# Antibody substitutions against a YjdM C-terminal domain protein

The target is a bacterial YjdM C-terminal domain-containing protein: MSVLMIYKERACAPHMRQERNDVTDEIIVKDSNGARLADGDDVTLIKDLKVKGTSETLKRGTLVRNIRLTDAPGEIECSTKQVKGLVLKTEFLKKA

The starting antibody Fv, numbered sequentially along each chain, is: VH: EVQLVESGGGVVQPGGSLRLSCVASGFSVRSYNMNWVRQAPGKGLEWVAFVESPLNEKYYAESVRGRFTISRDDSKNTVFLQMDSLRPEDTAIYYCAKEPKIYPEEPNGDYFDHWGQGTLVTVSS VL: QSALTQPASVSGSPGQSITISCTGTTSNIGGGNPVSWYQQHPGKAPKAIIFDTSNRLSGISNRFSGSKFGNTASLTISGLQAEDEADYYCAATTDDSPILFGGGTKVTVL

Predicted starting complex, target first:
């Protein structure tokens, strides 16, 4: 056994992983309940949202598929059949 | 500062091809719907194509469907318009245009908040 | 409809108000679709001046205002100035196009 072996595992794993992969540069985005969101997730609305300038209202419970994270932790990007390039605040969302 | 700079225009014979480029600065093309709009000499504006964010879906005016292809390269922050089977009626200044993001409960709508200077395409024999 | 309908030209003297109409159908402007307006000086790219029917973009003079009634949107320029001489285009989403422009209106300042 050796302290060196333990040190190597620790050193290799942390430096790289977390970090890189991970995430030191990544924004952590959470839904209204604190669940972590990621690209490709589906979410549902927890309230009605009017898309001003259209006749569209996104109703509470509407499923929005295949979201994308932005560089901002309080929002996600998505598109629906009616509205392309839509941004939703995560405080109005629940991970499906 | 948002800027869009088009290039790649020129003179080409009917049936030829050109590839237009639109280099963006001040924002990421990945995050916005990006459009091509053209204007024939002495005529009005005509929407040509757009690529949707975030899903990268592509949409074309009927007049160009099957002949033109919009694309983007996020790493170069550039939007392209590949134009094939060009016709004299494709002669126009081609503008790259950016849409804003749509936020519920705020004023919005489909419109172009920033435009490039345009690049001229002339299709003549 | 292959274009929203705009008058070909409108003229006015300095200091006057002019209005440019933009007429669509009940399925687009009349159905609530937002309207945008663009100003284009000769040899220049278009510039957005109004979005969502009545909202000015940042930096646009309050002399420009937009409105809508029925199937017709309107751009009003008050206190007309020489630099307002340009072409003006409206646009809206339609059933057939993500965005359809009007035919354009040339504004002449007398």
């Amino acid at each position: 056994m050796s302290v060196l072996m333990i040190y190597k595992e620790r050193a290799c794993a942390p430096h790289m992983r977390q970090e890189r992969n991970d995430v030191t540069d990544e924004i952590i985005v959470k839904d209204s309940n604190g669940a972590r969101l990621a690209d490709g997730d589906d979410v549902t609305l927890i309230k009605d949202l009017k898309v001003k300038g259209t006749s569209e209202t996104l109703k509470r419970g509407t499923l929005v598929r295949n979201i994308r994270l932005t560089d901002a932790p309080g929002e996600i990007e998505c598109s629906t059949k009616q509205v392309k390039g839509l941004v939703l605040k995560t405080e109005f969302l629940k991970k499906a | 500062e948002v800027q869009l700079v088009e290039s790649g225009g020129g003179v080409v014979q009917p049936g030829g091809s050109l590839r237009l480029s639109c280099v963006a600065s001040g924002f990421s093309v990945r995050s916005y719907n990006m459009n091509w709009v053209r204007q024939a000499p002495g005529k009005g504006l005509e929407w040509v194509a757009f690529v949707e964010s975030p899903l990268n879906e592509k949409y074309y005016a009927e007049s160009v469907r099957g002949r033109f292809t919009i694309s983007r390269d996020d790493s170069k922050n550039t939007v392209f318009l590949q134009m094939d089977s060009l016709r004299p009626e494709d002669t126009a200044i081609y503008y790259c245009a950016k849409e804003p993001k749509i936020y519920p409960e705020e004023p919005n709508g489909d419109y172009f908040d920033h435009w490039g200077q345009g690049t001229l395409v002339t299709v003549s024999s | 409809q292959s274009a929203l309908t705009q008058p070909a030209s409108v003229s006015g003297s300095p200091g006057q108000s002019i209005t440019i109409s933009c007429t669509g159908t009940t399925s687009n402007i009349g159905g609530g679709n937002p309207v945008s307006w663009y100003q284009q000086h000769p040899g220049k790219a278009p510039k957005a001046i109004i979005f969502d029917t009545s909202n000015r973009l940042s930096g646009i003079s309050n002399r420009f205002s937009g409105s809508k009634f029925g199937n017709t949107a309107s751009l009003t320029i008050s206190g007309l100035q020489a630099e307002d001489e340009a072409d003006y285009y409206c646009a809206a989403t339609t059933d057939d196009s993500p965005i359809l422009f009007g035919g354009g209106t040339k504004v002449t300042v007398l």

All structures and binding effects here are computed predictions, not measurements.

## 1. What do substitutions in three loops do?

We put alanine in place of heavy Leu55 (CDR-H2), arginine in place of heavy Ile102 (CDR-H3) and tyrosine in place of light Gly32 (CDR-L1). Leu55 rests against target Asn66 and Ser79, while Gly32 grazes target Gly53 and Thr54. Ile102 lies against target Val83 and Leu86, with backbone hydrogen bonds to Gly85 and Val87.

The trio is predicted to weaken binding, so the starting design remains the parent sequence. No reliable complex emerges, though a charge beside hydrophobic residues could be costly.

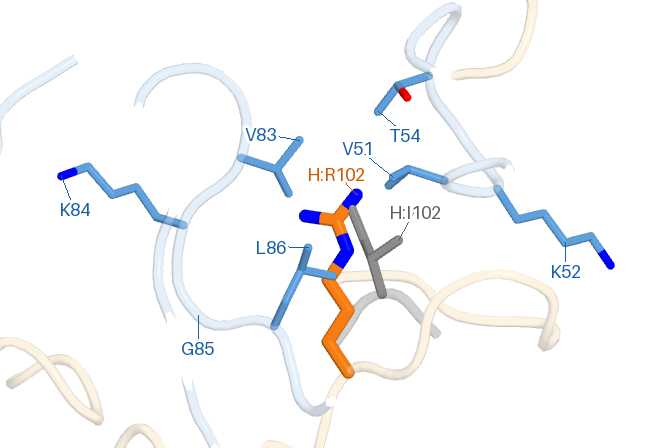
Arginine in place of heavy Ile102 near target Val83 and Leu86, with the old side chain gray, the new one orange and the target blue. These views use one predicted model apiece and draw its polar contacts as dashes; only those that persist from model to model count as bonds in the text.

## 2. How does serine fare at heavy 108?

Serine goes in place of heavy Asn108, a CDR-H3 residue hydrogen-bonded to the backbone of target Lys52. By the model, this variant is less likely to bind, and it is dropped. Its placement is uncertain, but serine may be too short to keep that bond.

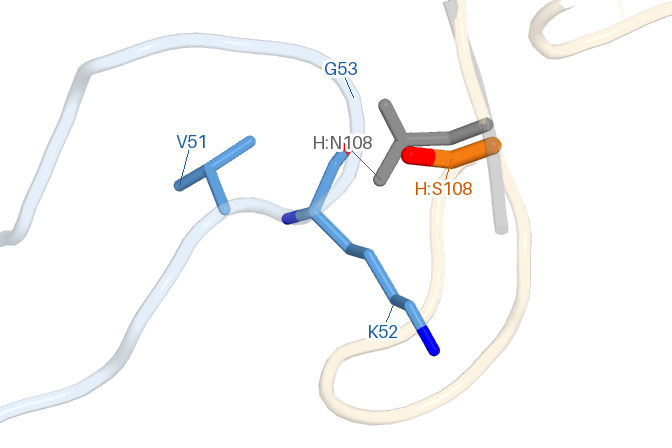
Serine in place of heavy Asn108, overlaid on the parent pose near target Lys52.

## 3. What about glutamate there?

Glutamate in place of heavy Asn108 puts an acid at the same contact with target Lys52. It is predicted to be damaging, and asparagine stays. No dependable structure shows why, though glutamate cannot donate a hydrogen bond as asparagine's amide can.

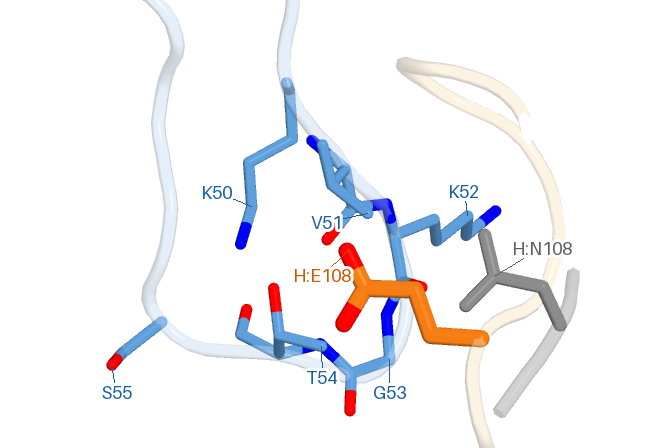
Glutamate in place of heavy Asn108, overlaid on the parent pose near target Lys50 and Lys52.

## 4. Polar or hydrophobic at heavy 52?

Leucine in place of heavy Glu52 changes a CDR-H2 residue that hydrogen-bonds to target Ser79. Predicted binding weakens, and the parent stands. The model cannot place this variant with confidence, but a bulky, greasy group may suit these polar surroundings poorly.

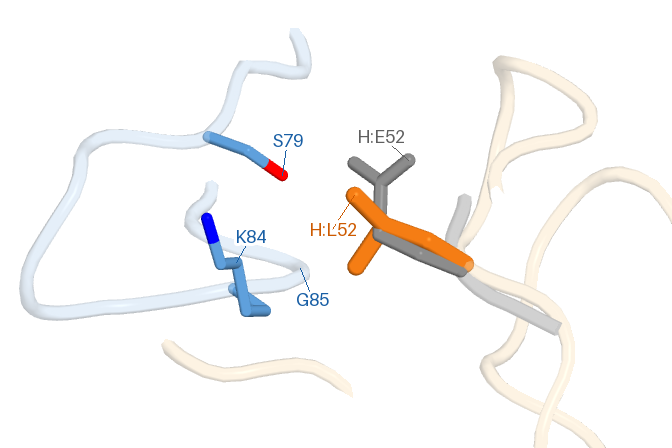
Leucine in place of heavy Glu52, overlaid on the parent pose near target Ser79 and Lys84.

## 5. What happens when bulk and charge change together?

This round puts tryptophan in place of heavy Ser31 (CDR-H1), arginine in place of heavy Glu57 (CDR-H2) and valine in place of heavy Tyr103 (CDR-H3). On the target, Ser31 brushes Arg68 and Glu77, Glu57 forms a salt bridge with Lys84, and Tyr103 leans on Val87.

The set is predicted to be damaging and is discarded. With no settled pose, repulsion between heavy Arg57 and target Lys84 is only one possible cause.

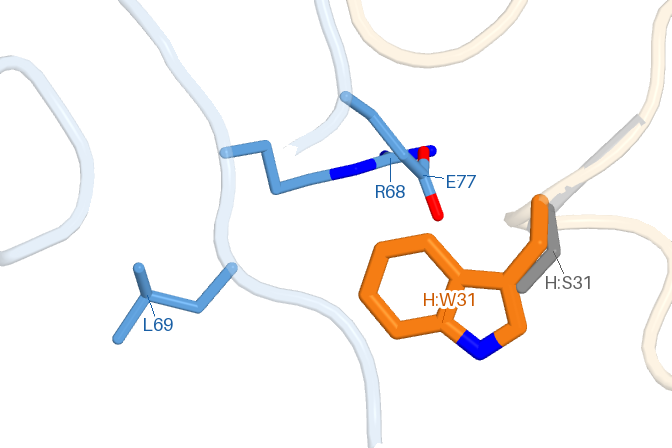
Tryptophan in place of heavy Ser31, overlaid on the parent pose near target Arg68 and Glu77.

## 6. How does a large ring fare at heavy 107?

Tryptophan goes in place of heavy Pro107, which only skims target Lys52. The model finds binding less likely, so proline stays. No trustworthy contacts explain this, although proline may help shape CDR-H3.

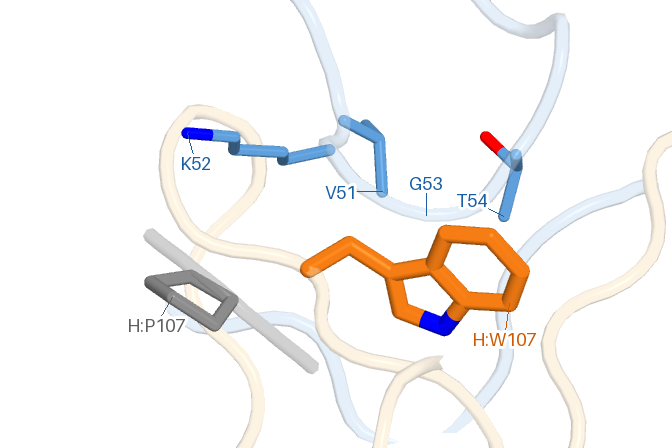
Tryptophan in place of heavy Pro107, overlaid on the parent pose near target Lys52 and Gly53.

## 7. What does pairing leucine with phenylalanine do?

Leucine in place of heavy Glu52 returns, with phenylalanine in place of heavy Tyr103. The original residues contact target Ser79 and Val87, respectively. The pair is predicted to weaken binding and is set aside, its pose unresolved. Leucine alone already fares worse, so phenylalanine's effect is unknown.

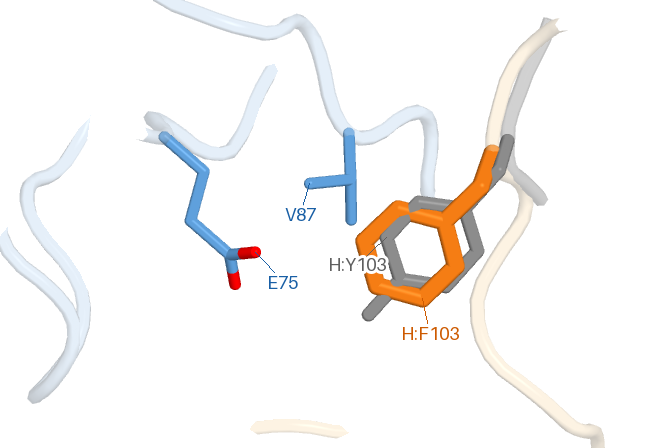
Phenylalanine in place of heavy Tyr103, overlaid on the parent pose near target Glu75 and Val87.

## 8. Acid or aromatic at heavy 105?

We try tryptophan in place of heavy Glu105, whose side chain and backbone both hydrogen-bond to the backbone of target Lys50. In this parent it is predicted to be damaging and is not kept. The binding geometry is unclear, but the ring may not make up for glutamate's polar contact.

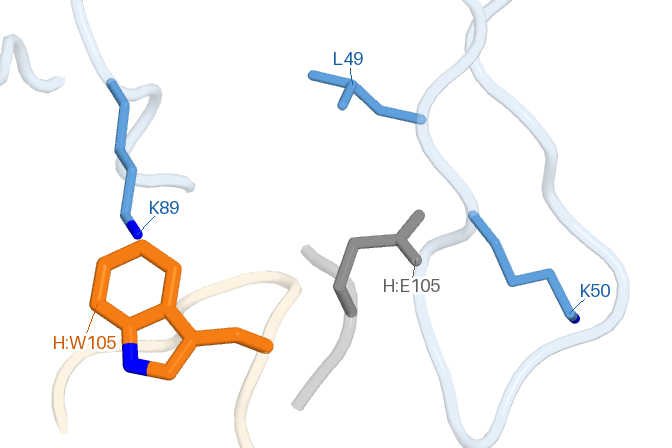
Tryptophan in place of heavy Glu105, overlaid on the parent pose near target Lys50 and Lys89.

## 9. How do phenylalanine and methionine fare together?

Phenylalanine goes in place of heavy Asn33 (CDR-H1), which lightly touches target Lys84 and Gly85. Methionine goes in place of heavy Leu55, beside target Asn66 and Ser79. The variant is less likely to bind, by the model, and the parent holds. Without a credible complex, neither substitution can be singled out.

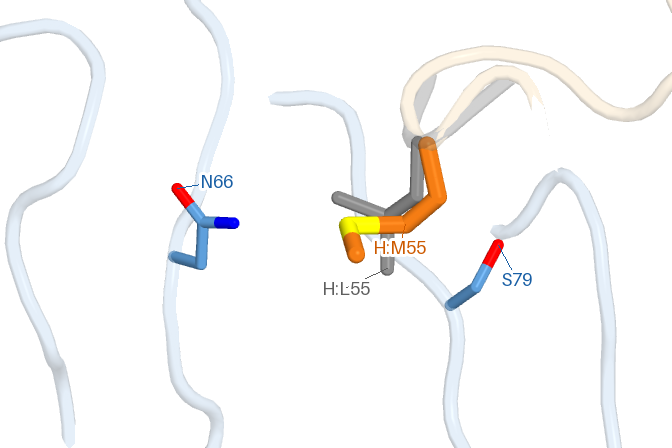
Methionine in place of heavy Leu55, overlaid on the parent pose near target Asn66 and Ser79.

## 10. What follows from reshaping CDR-H3?

The heavy chain takes methionine in place of Ile102, aspartate in place of Glu106 and tyrosine in place of Asn108. Ile102 meets target residues from Val83 to Val87. Glu106 grazes target Lys52, and Asn108 bonds to that lysine's backbone.

Predicted binding falls, and none is retained. The pose is doubtful, though losing asparagine could contribute, as in rounds 2 and 3.

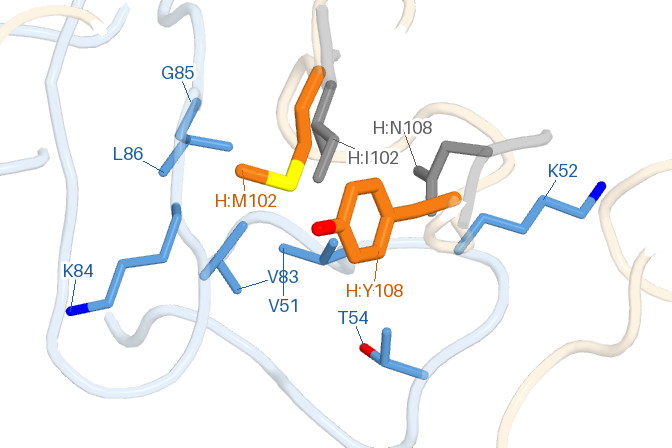
Methionine in place of heavy Ile102 and tyrosine in place of heavy Asn108, overlaid on the parent pose near target Lys52, Val83 and Leu86.

## 11. What does a more positive CDR-H3 do?

The heavy chain takes arginine in place of Lys101, arginine in place of Tyr103 and tyrosine in place of Asp110. Lys101 forms a salt bridge with target Glu77 and, like Tyr103, touches target Val87. Asp110 has no consistent partner.

Together they are predicted to strengthen binding greatly, and this becomes the parent sequence. The pose shifts. Arg101 keeps the bridge, Arg103 adds one to target Glu75, and both lie against target Val87. Tyr110 skims target Gln82 to Lys84, while heavy Pro104 gains contact with target Val51 and a backbone bond to Lys52. Matching both target acids probably helps, though no substitution is tested alone.

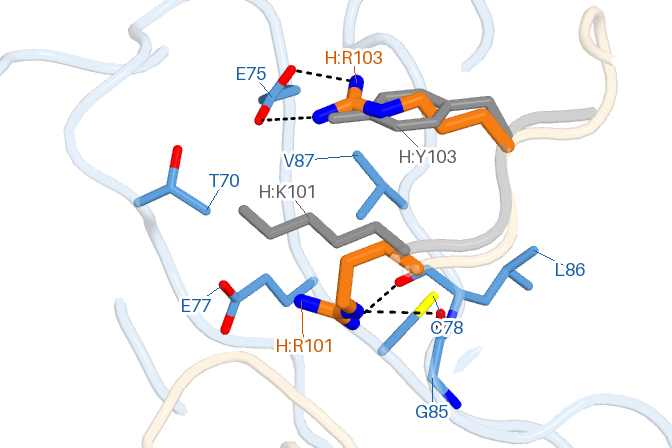
Arginines in place of heavy Lys101 and Tyr103, near target Glu75, Glu77 and Val87.

## 12. How do proline, histidine and leucine combine?

The heavy chain takes proline in place of Ser31, histidine in place of Arg101 and leucine in place of Ile102. On the target, Ser31 brushes Arg68 and Glu77, Arg101 touches Val87 and pairs with Glu77, and Ile102 covers Val83 and Leu86.

This is predicted to weaken binding, so the parent stays. In a shifted pose, Pro31 still makes only glancing contact, His101 lacks the salt bridge, and Leu102 keeps its backbone bonds but loses target Val83. Heavy Pro104 also leaves target Leu86. Any of these losses could contribute.

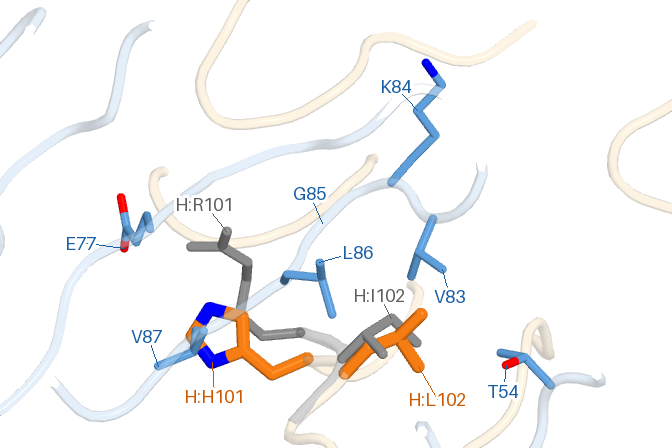
Histidine in place of heavy Arg101 and leucine in place of heavy Ile102, near target Glu77, Val83 and Leu86.

## 13. Long or short at heavy 52?

Serine in place of heavy Glu52 shortens the side chain bonded to target Ser79. The substitution is predicted to be advantageous and joins the parent sequence. That bond disappears, but Ser52 and heavy Asn33, Phe50 and Glu57 now nestle against target Lys84. A small polar residue may leave the lysine room that glutamate and leucine do not.

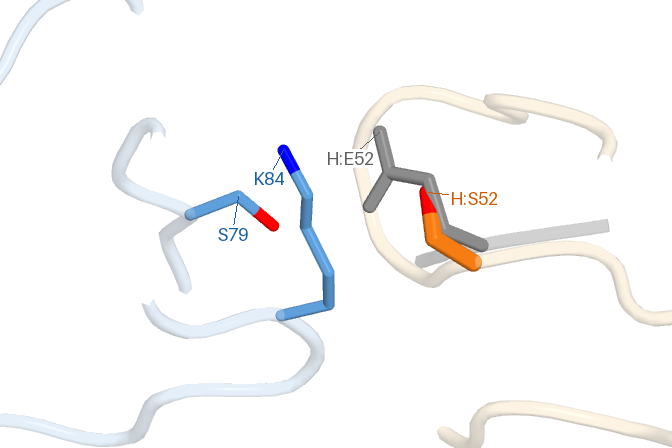
Serine in place of heavy Glu52, near target Ser79 and Lys84.

## 14. What do aspartate and tryptophan do together?

We put aspartate in place of heavy Ser52, which touches target Lys84, and tryptophan in place of heavy Glu105, which now only grazes target Lys52.

The model finds this pair more likely to bind, and both carry forward. Asp52 restores the hydrogen bond to target Ser79, and Trp105 spreads across target Val87, Leu88 and Lys89. Heavy Tyr59 gains a hydrogen bond to target Lys84, while heavy Asn33 and Glu57 stop packing against it and heavy Ser31 loses a bond to target Glu77. Unlike in round 8, Glu105 has little contact to give up, which may explain the difference, but aspartate could also account for the gain.

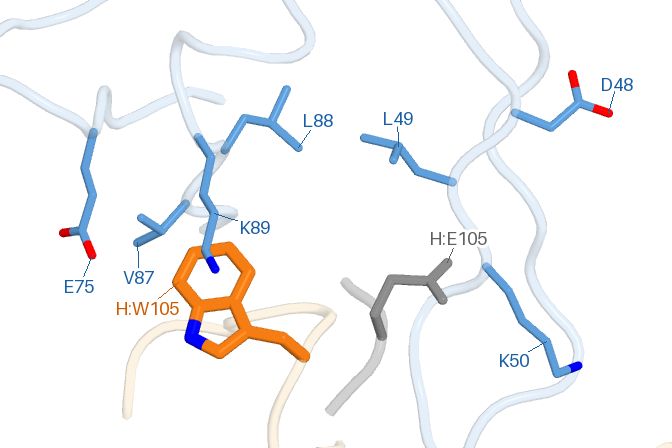
Tryptophan in place of heavy Glu105, near target Val87, Leu88 and Lys89.

## 15. What happens when two arginines are exchanged?

Alanine goes in place of heavy Arg30 (CDR-H1), and histidine in place of heavy Arg103. Arg30 lies against target Arg68, with a backbone hydrogen bond despite their like charges. Arg103 pairs with target Glu75 and touches Val87.

The pair is predicted to be severely damaging and is rejected. No convincing pose remains. Losing the salt bridge is a plausible cause, but alanine may share the blame.

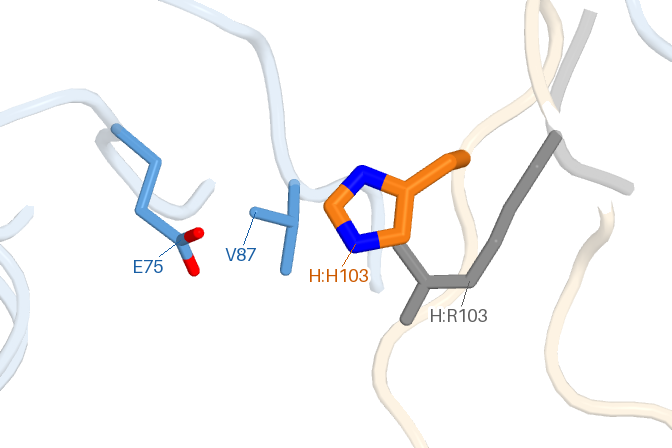
Histidine in place of heavy Arg103, near target Glu75 and Val87.

## 16. How does tryptophan fare at heavy 102?

Tryptophan in place of heavy Ile102 enlarges the side chain against target Val83 and Leu86. Predicted binding drops sharply, so isoleucine stays. The model offers no firm arrangement, but the ring may crowd this site and disrupt the backbone bonds to target Gly85 and Val87.

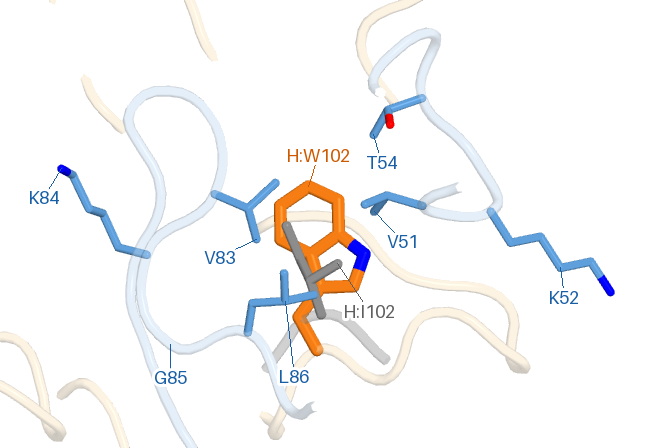
Tryptophan in place of heavy Ile102, near target Val83, Gly85 and Leu86.

## 17. Rigid or flexible at light 34?

Glycine goes in place of light Pro34, a CDR-L1 residue now resting on target Thr54. This is predicted to strengthen binding and is kept. Gly34 merely brushes target Gly53, but heavy Tyr110 settles against target Thr54, giving up a bond to the target's Lys84 backbone. Heavy Asn108 gains a backbone bond to target Lys52, and heavy Asn33 again packs against target Lys84. Removing the ring may let CDR-H3 seat better.

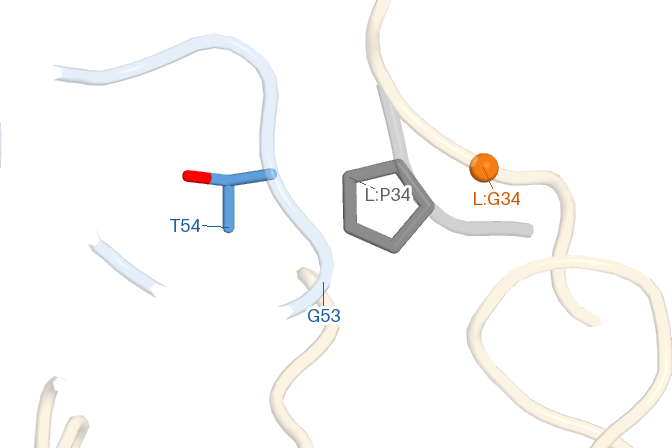
Glycine in place of light Pro34, near target Gly53 and Thr54.

## What does this target want from a binder?

The best design comes from round 17. It carries heavy Asp52, Arg101, Arg103, Trp105 and Tyr110 plus light Gly34, and is predicted, with a confidently modelled interface, to bind far better than the start.

Its sequence is: VH: EVQLVESGGGVVQPGGSLRLSCVASGFSVRSYNMNWVRQAPGKGLEWVAFVDSPLNEKYYAESVRGRFTISRDDSKNTVFLQMDSLRPEDTAIYYCAKEPRIRPWEPNGYYFDHWGQGTLVTVSS VL: QSALTQPASVSGSPGQSITISCTGTTSNIGGGNGVSWYQQHPGKAPKAIIFDTSNRLSGISNRFSGSKFGNTASLTISGLQAEDEADYYCAATTDDSPILFGGGTKVTVL

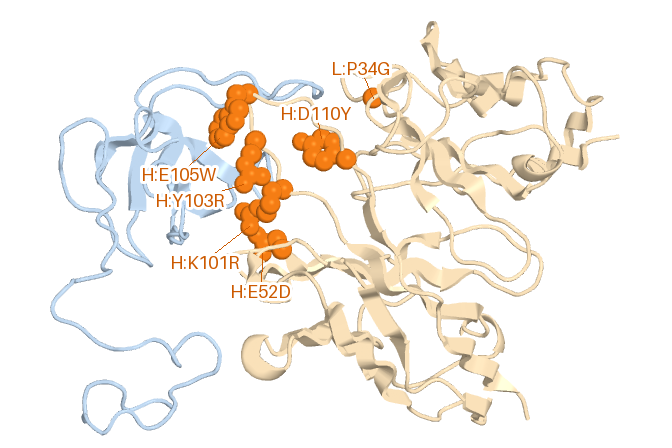
The final complex, with the target pale blue, the binder pale orange and side chains that differ from the start as orange spheres.

The predictions favor arginines at heavy 101 and 103, facing target Glu77 and Glu75. Between them, they favor isoleucine at heavy 102, fitted against target Val83 and Leu86 and paired with the neighboring backbone. Heavy Pro104 and Asn108 hold the target's Lys52 backbone, while Trp105 covers target Val87 to Lys89, though tryptophan there is not favored in the starting design.

Around target Ser79 and Lys84, the model prefers a short polar residue at heavy 52, with heavy Glu57 supplying a salt bridge. Heavy Arg30, Ser53, Pro54 and Leu55 extend the contact toward target Arg68 and Asn66. At light 34, glycine is preferred to proline.

The predictions argue against tryptophan at heavy 102 or 107, leucine at heavy 52, and serine or glutamate at heavy 108. Histidine at heavy 101 or 103 also looks unfavorable, although it is tested only alongside other substitutions.